A protein surface rich in amides, hydroxyls and charged groups is already well served by water. A binder must replace the hydrogen bonds it displaces, suit the local charges and make use of whatever nonpolar surface is on offer. The target here, a DUF5067 domain-containing protein from Companilactobacillus, poses this problem to an 80-residue minibinder.

Target sequence: MKKAKKQKAADEITAKQQENDNKQNNDQQKKTTNQIKNAGTYTDLTYDTDWYTFKISNDVKLIKDSNGDAALLVKYNYTNKTQNNEVPQRVQNTAIMLKQDNQQLSATAAKGEYATIVNSSNNGLVQPNKNFDGALLVKVKDTDSEVTMYFKNIQTNGWLDTTQPLKLK

Starting binder sequence: SFTEEEIQEVAGTSTIKIRFERIGGFDYLVVEQENEGSEQLHVQELTPEQRRSPEALAAIAAKLIRIAALVILAERRAAQ

Nothing here has been measured; the structures and all effects on binding are a model's predictions. Each variant is made from, and compared with, the best design so far, called the template.

Were the binder to take on E21Y, the predicted result would be a large loss of binding. In the template, Glu21 sits on the binder's first strand and hydrogen bonds to Asn85 in a target loop. With tyrosine there, the model cannot place the binder reliably. A carboxylate is a good acceptor for an amide's hydrogens, and a bulky, rigid phenol probably cannot stand in for it in the same space. The starting design remains the template.

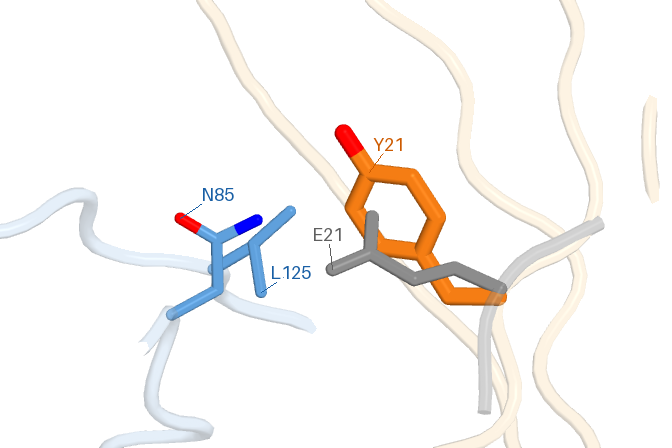
E21Y is laid onto the template's pose near target Asn85 and Leu125, with the old side chain gray, the new one orange and target residues blue. In every panel, a dashed line is a polar contact in that particular model; the discussion ignores those that don't recur across predictions.

With Q8E+G24R+H42M+V43Q, the modelled association with the target improves. On the binder's third strand, Val43 lies against target Val87 and Leu125 and hydrogen bonds through its backbone to Asn123. Gln43 keeps all of this, packs against Asn123 as well, and adds hydrogen bonds to the backbone of target Asn122 and Gly124. In a binder loop, Arg24 forms a salt bridge with target Glu86, where glycine had no lasting contact. Met42 gives up the histidine's hydrogen bond and packing with target Ser120 but still rests on Asn123. Position 8, in the first helix, has no steady partner before or after.

The binder also shifts, bringing its Val30 onto target Leu125 and taking its Ile23 off Val87. The new polar bonds plausibly explain the gain, although no single substitution can be credited. All four are carried forward in the new template.

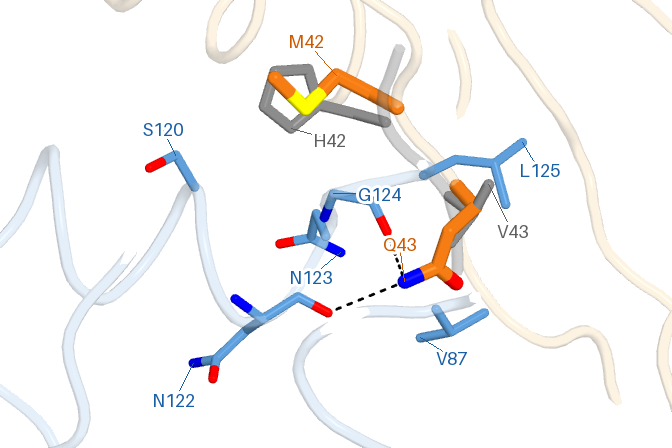
V43Q and H42M are shown with target Val87, Ser120 and Asn122 through Leu125.

For R24K+F26Y+V30L+Q43A, the model expects binding to fall sharply. Three of these substitutions preserve or add contacts. Lys24 keeps the salt bridge to target Glu86 and leans on Asn84, while on the second strand Tyr26 meets target Arg90 more fully than phenylalanine did, and Leu30 still covers target Leu125. Ala43 retains its main-chain bonds and its contact with Leu125, but loses the glutamine's side-chain hydrogen bonds and its packing against Val87 and Asn123. Binder Tyr28 also leaves Val87. Shortening residue 43 is the likeliest cause, though it is not tested alone, and the template stands.

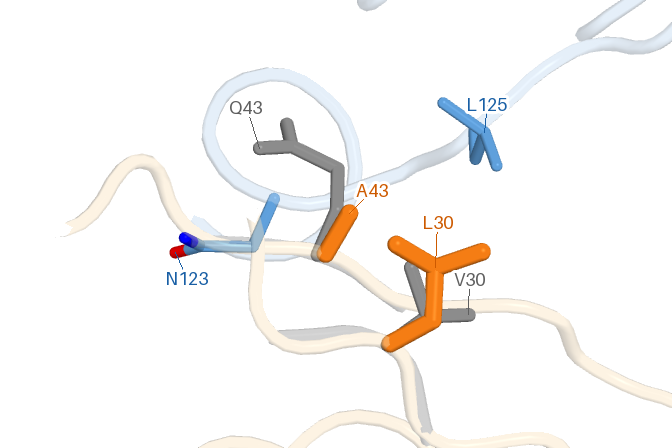
Q43A and V30L appear beside target Asn123 and Leu125, with the template laid onto the new pose.

The E21H+Q43V+Q44N+V71T variant is predicted to bind the target far worse. It has no dependable bound structure, so only the old contacts can be read. Binder Gln44, on the third strand, and Val71, on the third helix, merely graze target Asn123 and Ser120, respectively. Glu21 and Gln43, however, both supply hydrogen bonds. Valine at 43 allows a complex in the starting design, so the collapse may reflect the loss of Glu21 or of both polar side chains together.

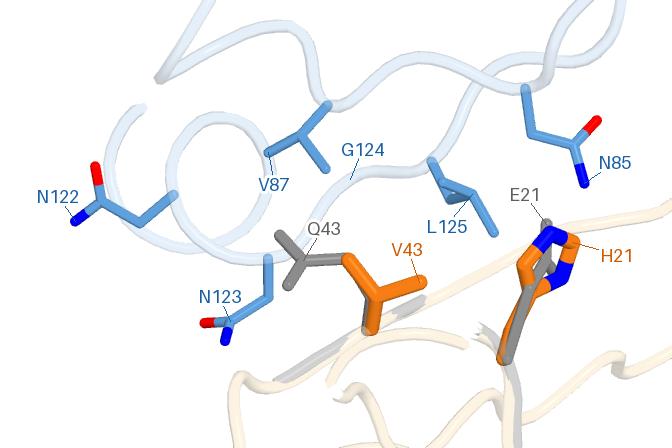
Q43V and E21H are laid onto the template's pose near target Asn85, Val87 and Asn122 through Leu125.

For the R24D+I67Q+L70Y variant, we'd expect binding to be much weaker than the template's. The model finds no convincing arrangement for it. Aspartate at binder position 24 would put a negative charge where arginine pairs with target Glu86. On the third helix, glutamine replaces the nonpolar Ile67 that lies against target Ser120 and Asn123, and tyrosine adds bulk where Leu70 just reaches target Thr116. Charge repulsion and disturbed packing are both reasonable explanations, and this variant cannot separate them.

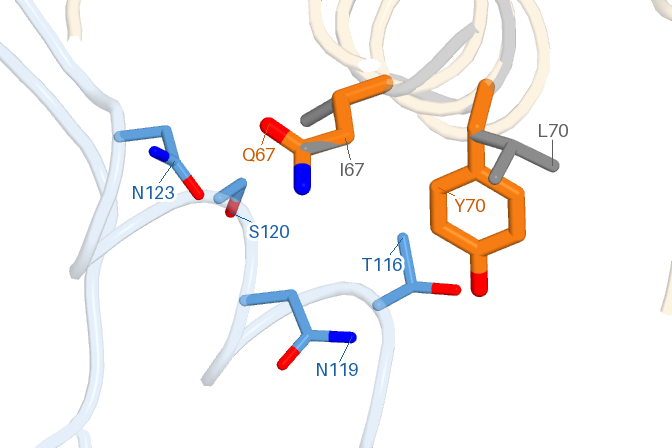
I67Q and L70Y are laid onto the template's pose near target Thr116, Asn119, Ser120 and Asn123.

A62E yields a binder that, compared to the template, is predicted to grip the target more firmly. Neither alanine nor glutamate at this third-helix position makes a lasting contact with the target, so the contacts do not explain the gain. Longer-range attraction to the target's lysine-rich amino terminus is one possibility. Glu62 joins the template.

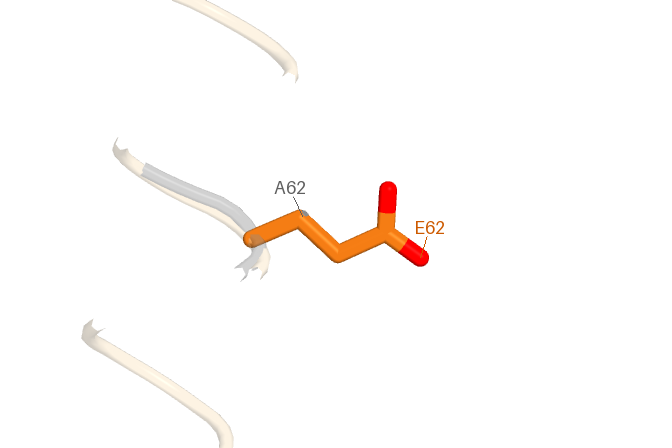
A62E is shown with the earlier binder laid onto the new pose and no target residue close enough to draw.

Were the binder to take on A11K+R22W+K63E+L70F, a large loss of binding would be expected. In the template, Ala11 on the first helix brushes target Lys6, while Lys63 and Leu70 on the third brush target Asn123 and Thr116. Arg22, on the first strand, has no regular partner. The variant cannot be positioned with confidence, and such light contacts say little about why. Setting a lysine beside target Lys6 could be repulsive, but that is only one candidate.

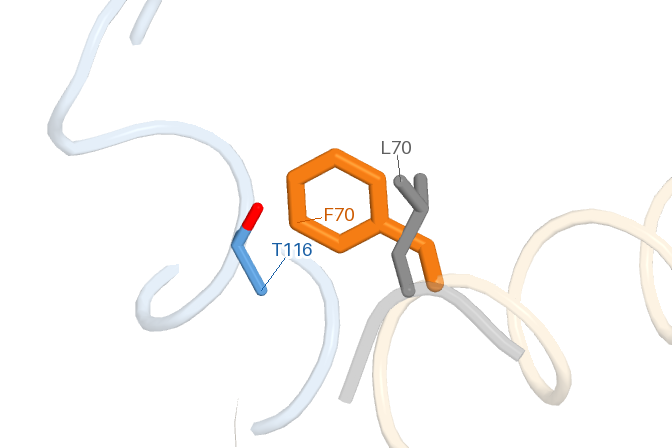
L70F is laid onto the template's pose beside target Thr116.

With Q33L, the computed association deteriorates. Position 33, on the second strand, holds no steady target contact as either glutamine or leucine. Elsewhere, binder Glu62 gains a salt bridge with target Lys6, while binder Tyr28 loses its packing against target Val87. The effect is presumably indirect, and it shows that a new salt bridge need not mean a better design overall. The template keeps Gln33.

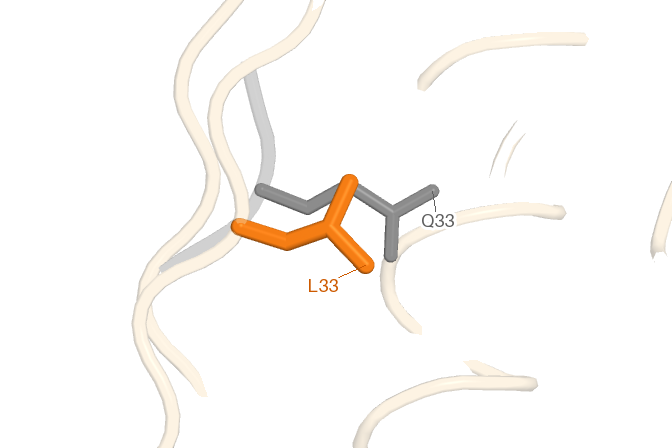
Q33L is shown with no target residue near enough to draw.

For I18R+R22M+R52E, the model expects binding to fall steeply. Ile18 on the first strand and Arg52 on the second helix lightly touch target Ile13 and Gln17, respectively, and their replacements lose even that. Position 22 remains without a partner. The binder shifts, Gln43 loses hydrogen bonds to target Asn123 and Gly124, and Ile67 comes off Asn123. A charged arginine may be a poor neighbor for the nonpolar Ile13, with the resulting movement felt across the interface.

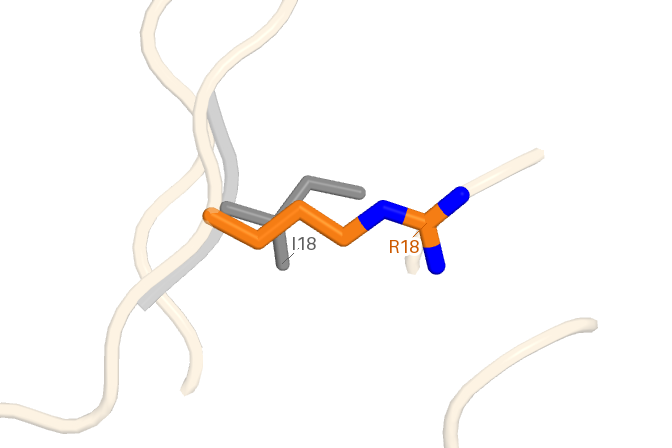
I18R is shown with the template laid onto the new pose and no target residue close enough to draw.

The L29G variant binds the target far worse in the model. Leu29, on the second strand, makes only glancing contact with target Ile13, yet without it no reliable complex emerges. That contact seems too small to account for the result. Glycine removes the side chain and makes the backbone more flexible, so it may loosen the sheet that presents the binding residues.

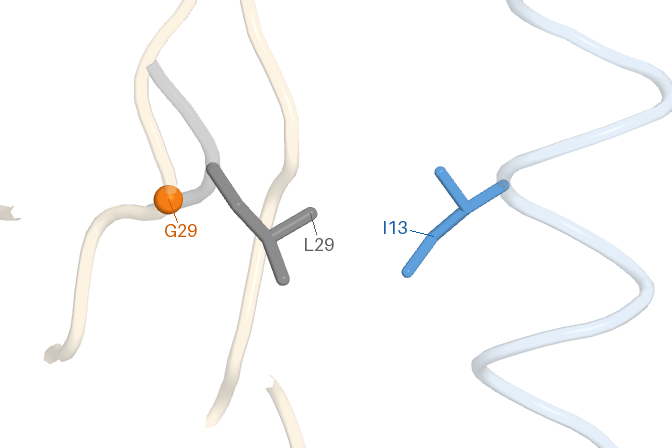
L29G is laid onto the template's pose beside target Ile13.

For the Y28L+L29W+L41V+Q44S variant, we'd expect much weaker binding than the template's. Tyr28, on the second strand, does two jobs in the template, covering target Val87 and hydrogen bonding to Arg90, and a leucine side chain cannot do the second. Leu41, on the third strand, pairs its backbone with target Leu125 and packs against Leu125 and Gln127, which the shorter valine may reach less well. Binder positions 29 and 44 have only marginal contacts, though tryptophan at 29 could crowd the fold. With no trustworthy structure for the variant, these remain inferences.

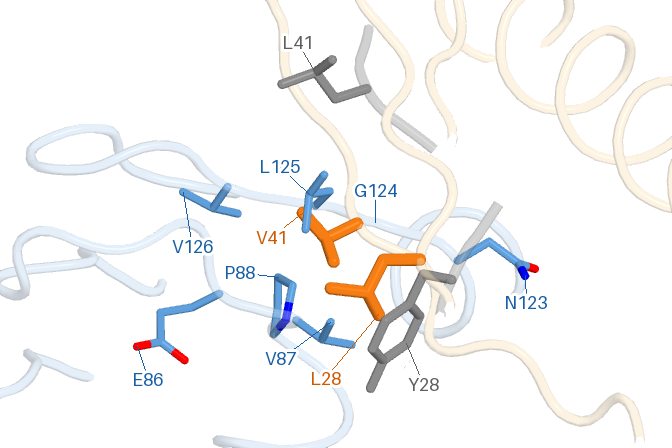
L41V and Y28L are laid onto the template's pose near target Glu86 through Pro88 and Asn123 through Val126.

R19Q+F26W+Y28H+L64I yields a binder predicted to grip the target much less firmly than the template does. Beforehand, Arg19 on the first strand skims target Asn85 and Leu125, Phe26 rests on target Arg90, and Leu64 on the third helix rests on target Asn123. Afterward, the binder's placement is uncertain. Histidine is aromatic and can hydrogen bond, but it is shorter than tyrosine and may fail to span Val87 and Arg90. The other three substitutions could also contribute.

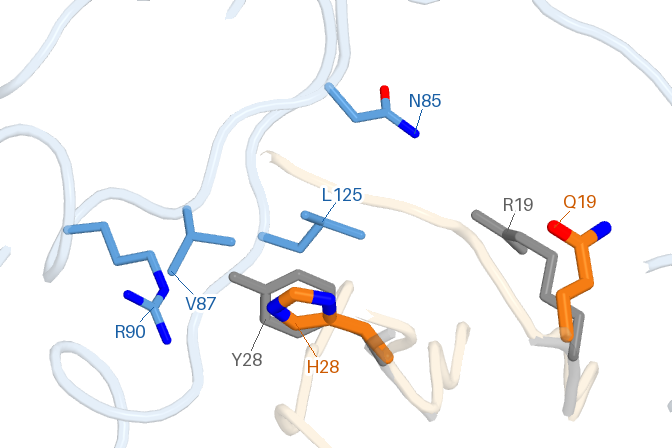
R19Q and Y28H are laid onto the template's pose near target Asn85, Val87, Arg90 and Leu125.

Were the binder to take on G12A+F26R+Q43A+R51L, the modelled result would be a loss of binding. Arg26 still lies against target Arg90, but now brings two positive charges together. Ala43 again lacks the glutamine's bonds to target Asn122 and Gly124. On the second helix, Leu51 gives up the arginine's hydrogen bond with target Gln17 and salt bridge with Asp21, and on the first, Ala12 loses a faint contact with target Lys2. The binder moves, and its Phe20 leaves Gln17. Several of these changes probably share the cost.

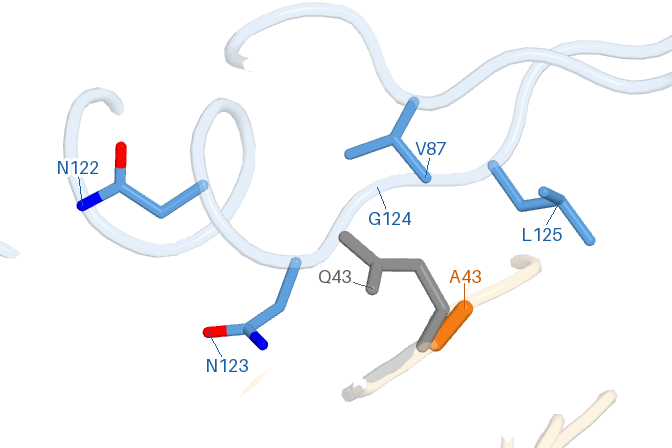
Q43A is shown with target Val87 and Asn122 through Leu125.

With Y28I+E45A+L64M+I65V, the predicted association deteriorates greatly. In the template, target Arg90 receives both a hydrogen bond from Tyr28 and a salt bridge from Glu45 on the third strand. Isoleucine and alanine side chains can offer neither. On the third helix, Leu64 contacts target Asn123, while Ile65 has no consistent partner. No credible complex is found for the variant, and depriving Arg90 of both polar partners is a plausible reason.

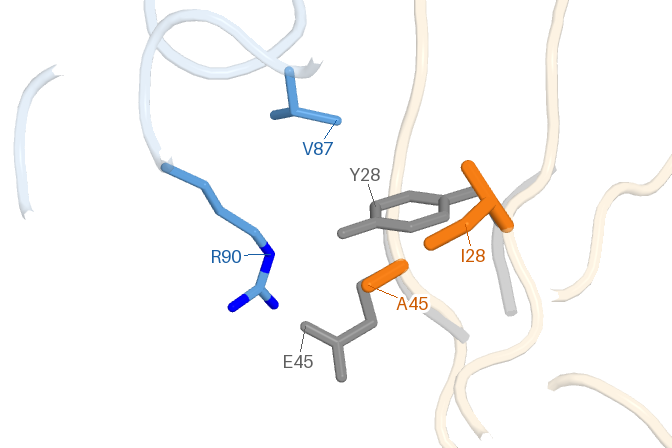
Y28I and E45A are laid onto the template's pose near target Val87 and Arg90.

For E21V+R52M+L70P, the model expects a large fall in binding. Val21 loses the glutamate's hydrogen bond and packing with target Asn85. Met52 grazes target Gln17 as arginine did, and Pro70 packs against target Thr116 more fully than leucine. The binder shifts and gains the salt bridge from Glu62 to target Lys6, but Tyr28 leaves target Val87 and Gln43 loses its bond to target Gly124. The result agrees with the other replacements of Glu21, although proline may also distort the third helix.

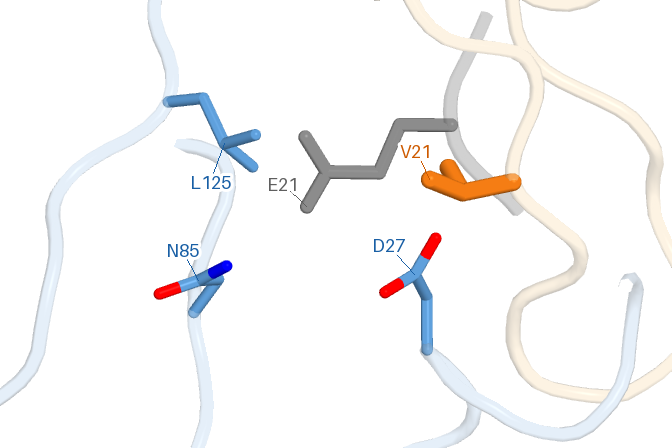
E21V is shown with target Asp27, Asn85 and Leu125.

The E55A+L70E+I72V variant is predicted to bind the target better. All three substitutions lie on the third helix, where positions 55 and 72 have no stable target contact before or after. Glu70 packs against target Thr116 and hydrogen bonds to it, whereas leucine hardly reached it. The salt bridge from binder Glu62 to target Lys6 also forms, this time with no loss of contacts elsewhere. Giving the threonine hydroxyl an acceptor is an attractive explanation, but the other two substitutions may help indirectly. All three enter the template.

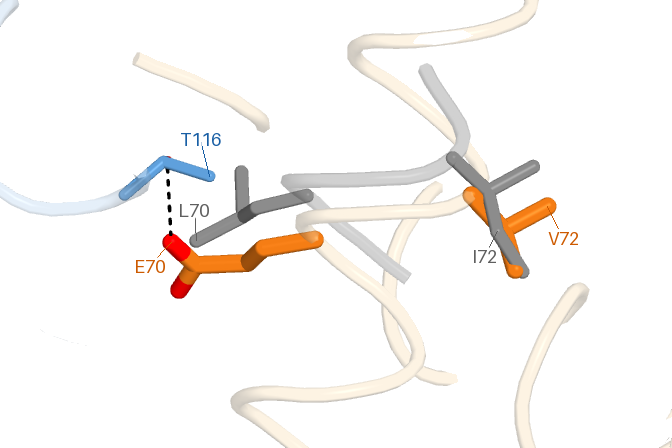
L70E and I72V are shown with target Thr116.

For the M42Q variant, we'd expect binding to be weaker than the template's. Met42, on the third strand, lies against target Asn123, whereas glutamine only skirts Ser120, Asn123 and Gly124. Binder Arg24 and Ala58 also lose their packing against target Gln29 and Ala10, respectively. Even among polar neighbors, an amide that forms no steady hydrogen bond apparently offers less than a flexible nonpolar chain that fits. Met42 stays.

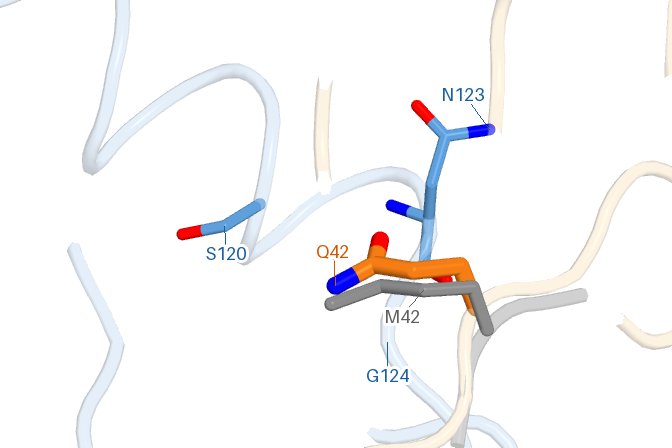
M42Q is shown with target Ser120, Asn123 and Gly124.

The best design overall therefore carries Q8E+G24R+H42M+V43Q+E55A+A62E+L70E+I72V. It is predicted to bind far better than the starting design, and its interface is modelled with confidence.

Final binder sequence: SFTEEEIEEVAGTSTIKIRFERIRGFDYLVVEQENEGSEQLMQQELTPEQRRSPAALAAIAEKLIRIAAEVVLAERRAAQ

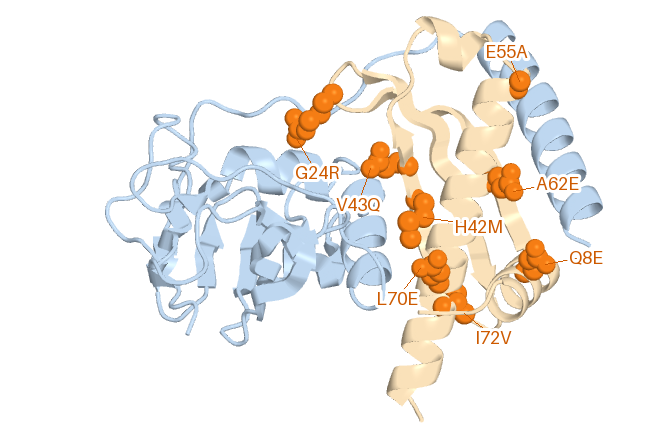
The whole final complex is shown with the target pale blue, the binder pale orange and the side chains that differ from the start as orange spheres.

The predictions favor a binder whose third strand pairs its backbone with target Asn123 and Leu125. Along that strand they favor nonpolar packing from Leu41 and Met42, and a glutamine at 43 long enough to bond to the target's backbone. Around target Asn85 through Arg90, they favor an acceptor at binder position 21 (glutamate), a positive charge at 24 facing Glu86, and a tyrosine at 28 spanning Val87 and Arg90, with Phe26 and Glu45 giving that arginine an aromatic face and a countercharge. On the binder's third helix, nonpolar Leu64 and Ile67 cover target Asn123, and Glu70 meets target Thr116. At the target's amino-terminal helix, binder Glu8 and Glu62 pair with Lys2 and Lys6, while binder Ile18, Leu57 and Ala61 cover Ile13.

Single substitutions support binder Glu21, Leu29, Gln33, Met42 and Glu62; the other preferences rest on grouped changes or modelled contacts. The predictions argue against shortening side chains that make hydrogen bonds, placing like charges beside target Glu86 or Arg90, and putting glycine into the second strand or proline into the third helix. They also caution against treating a residue as free to change just because it has little contact with the target.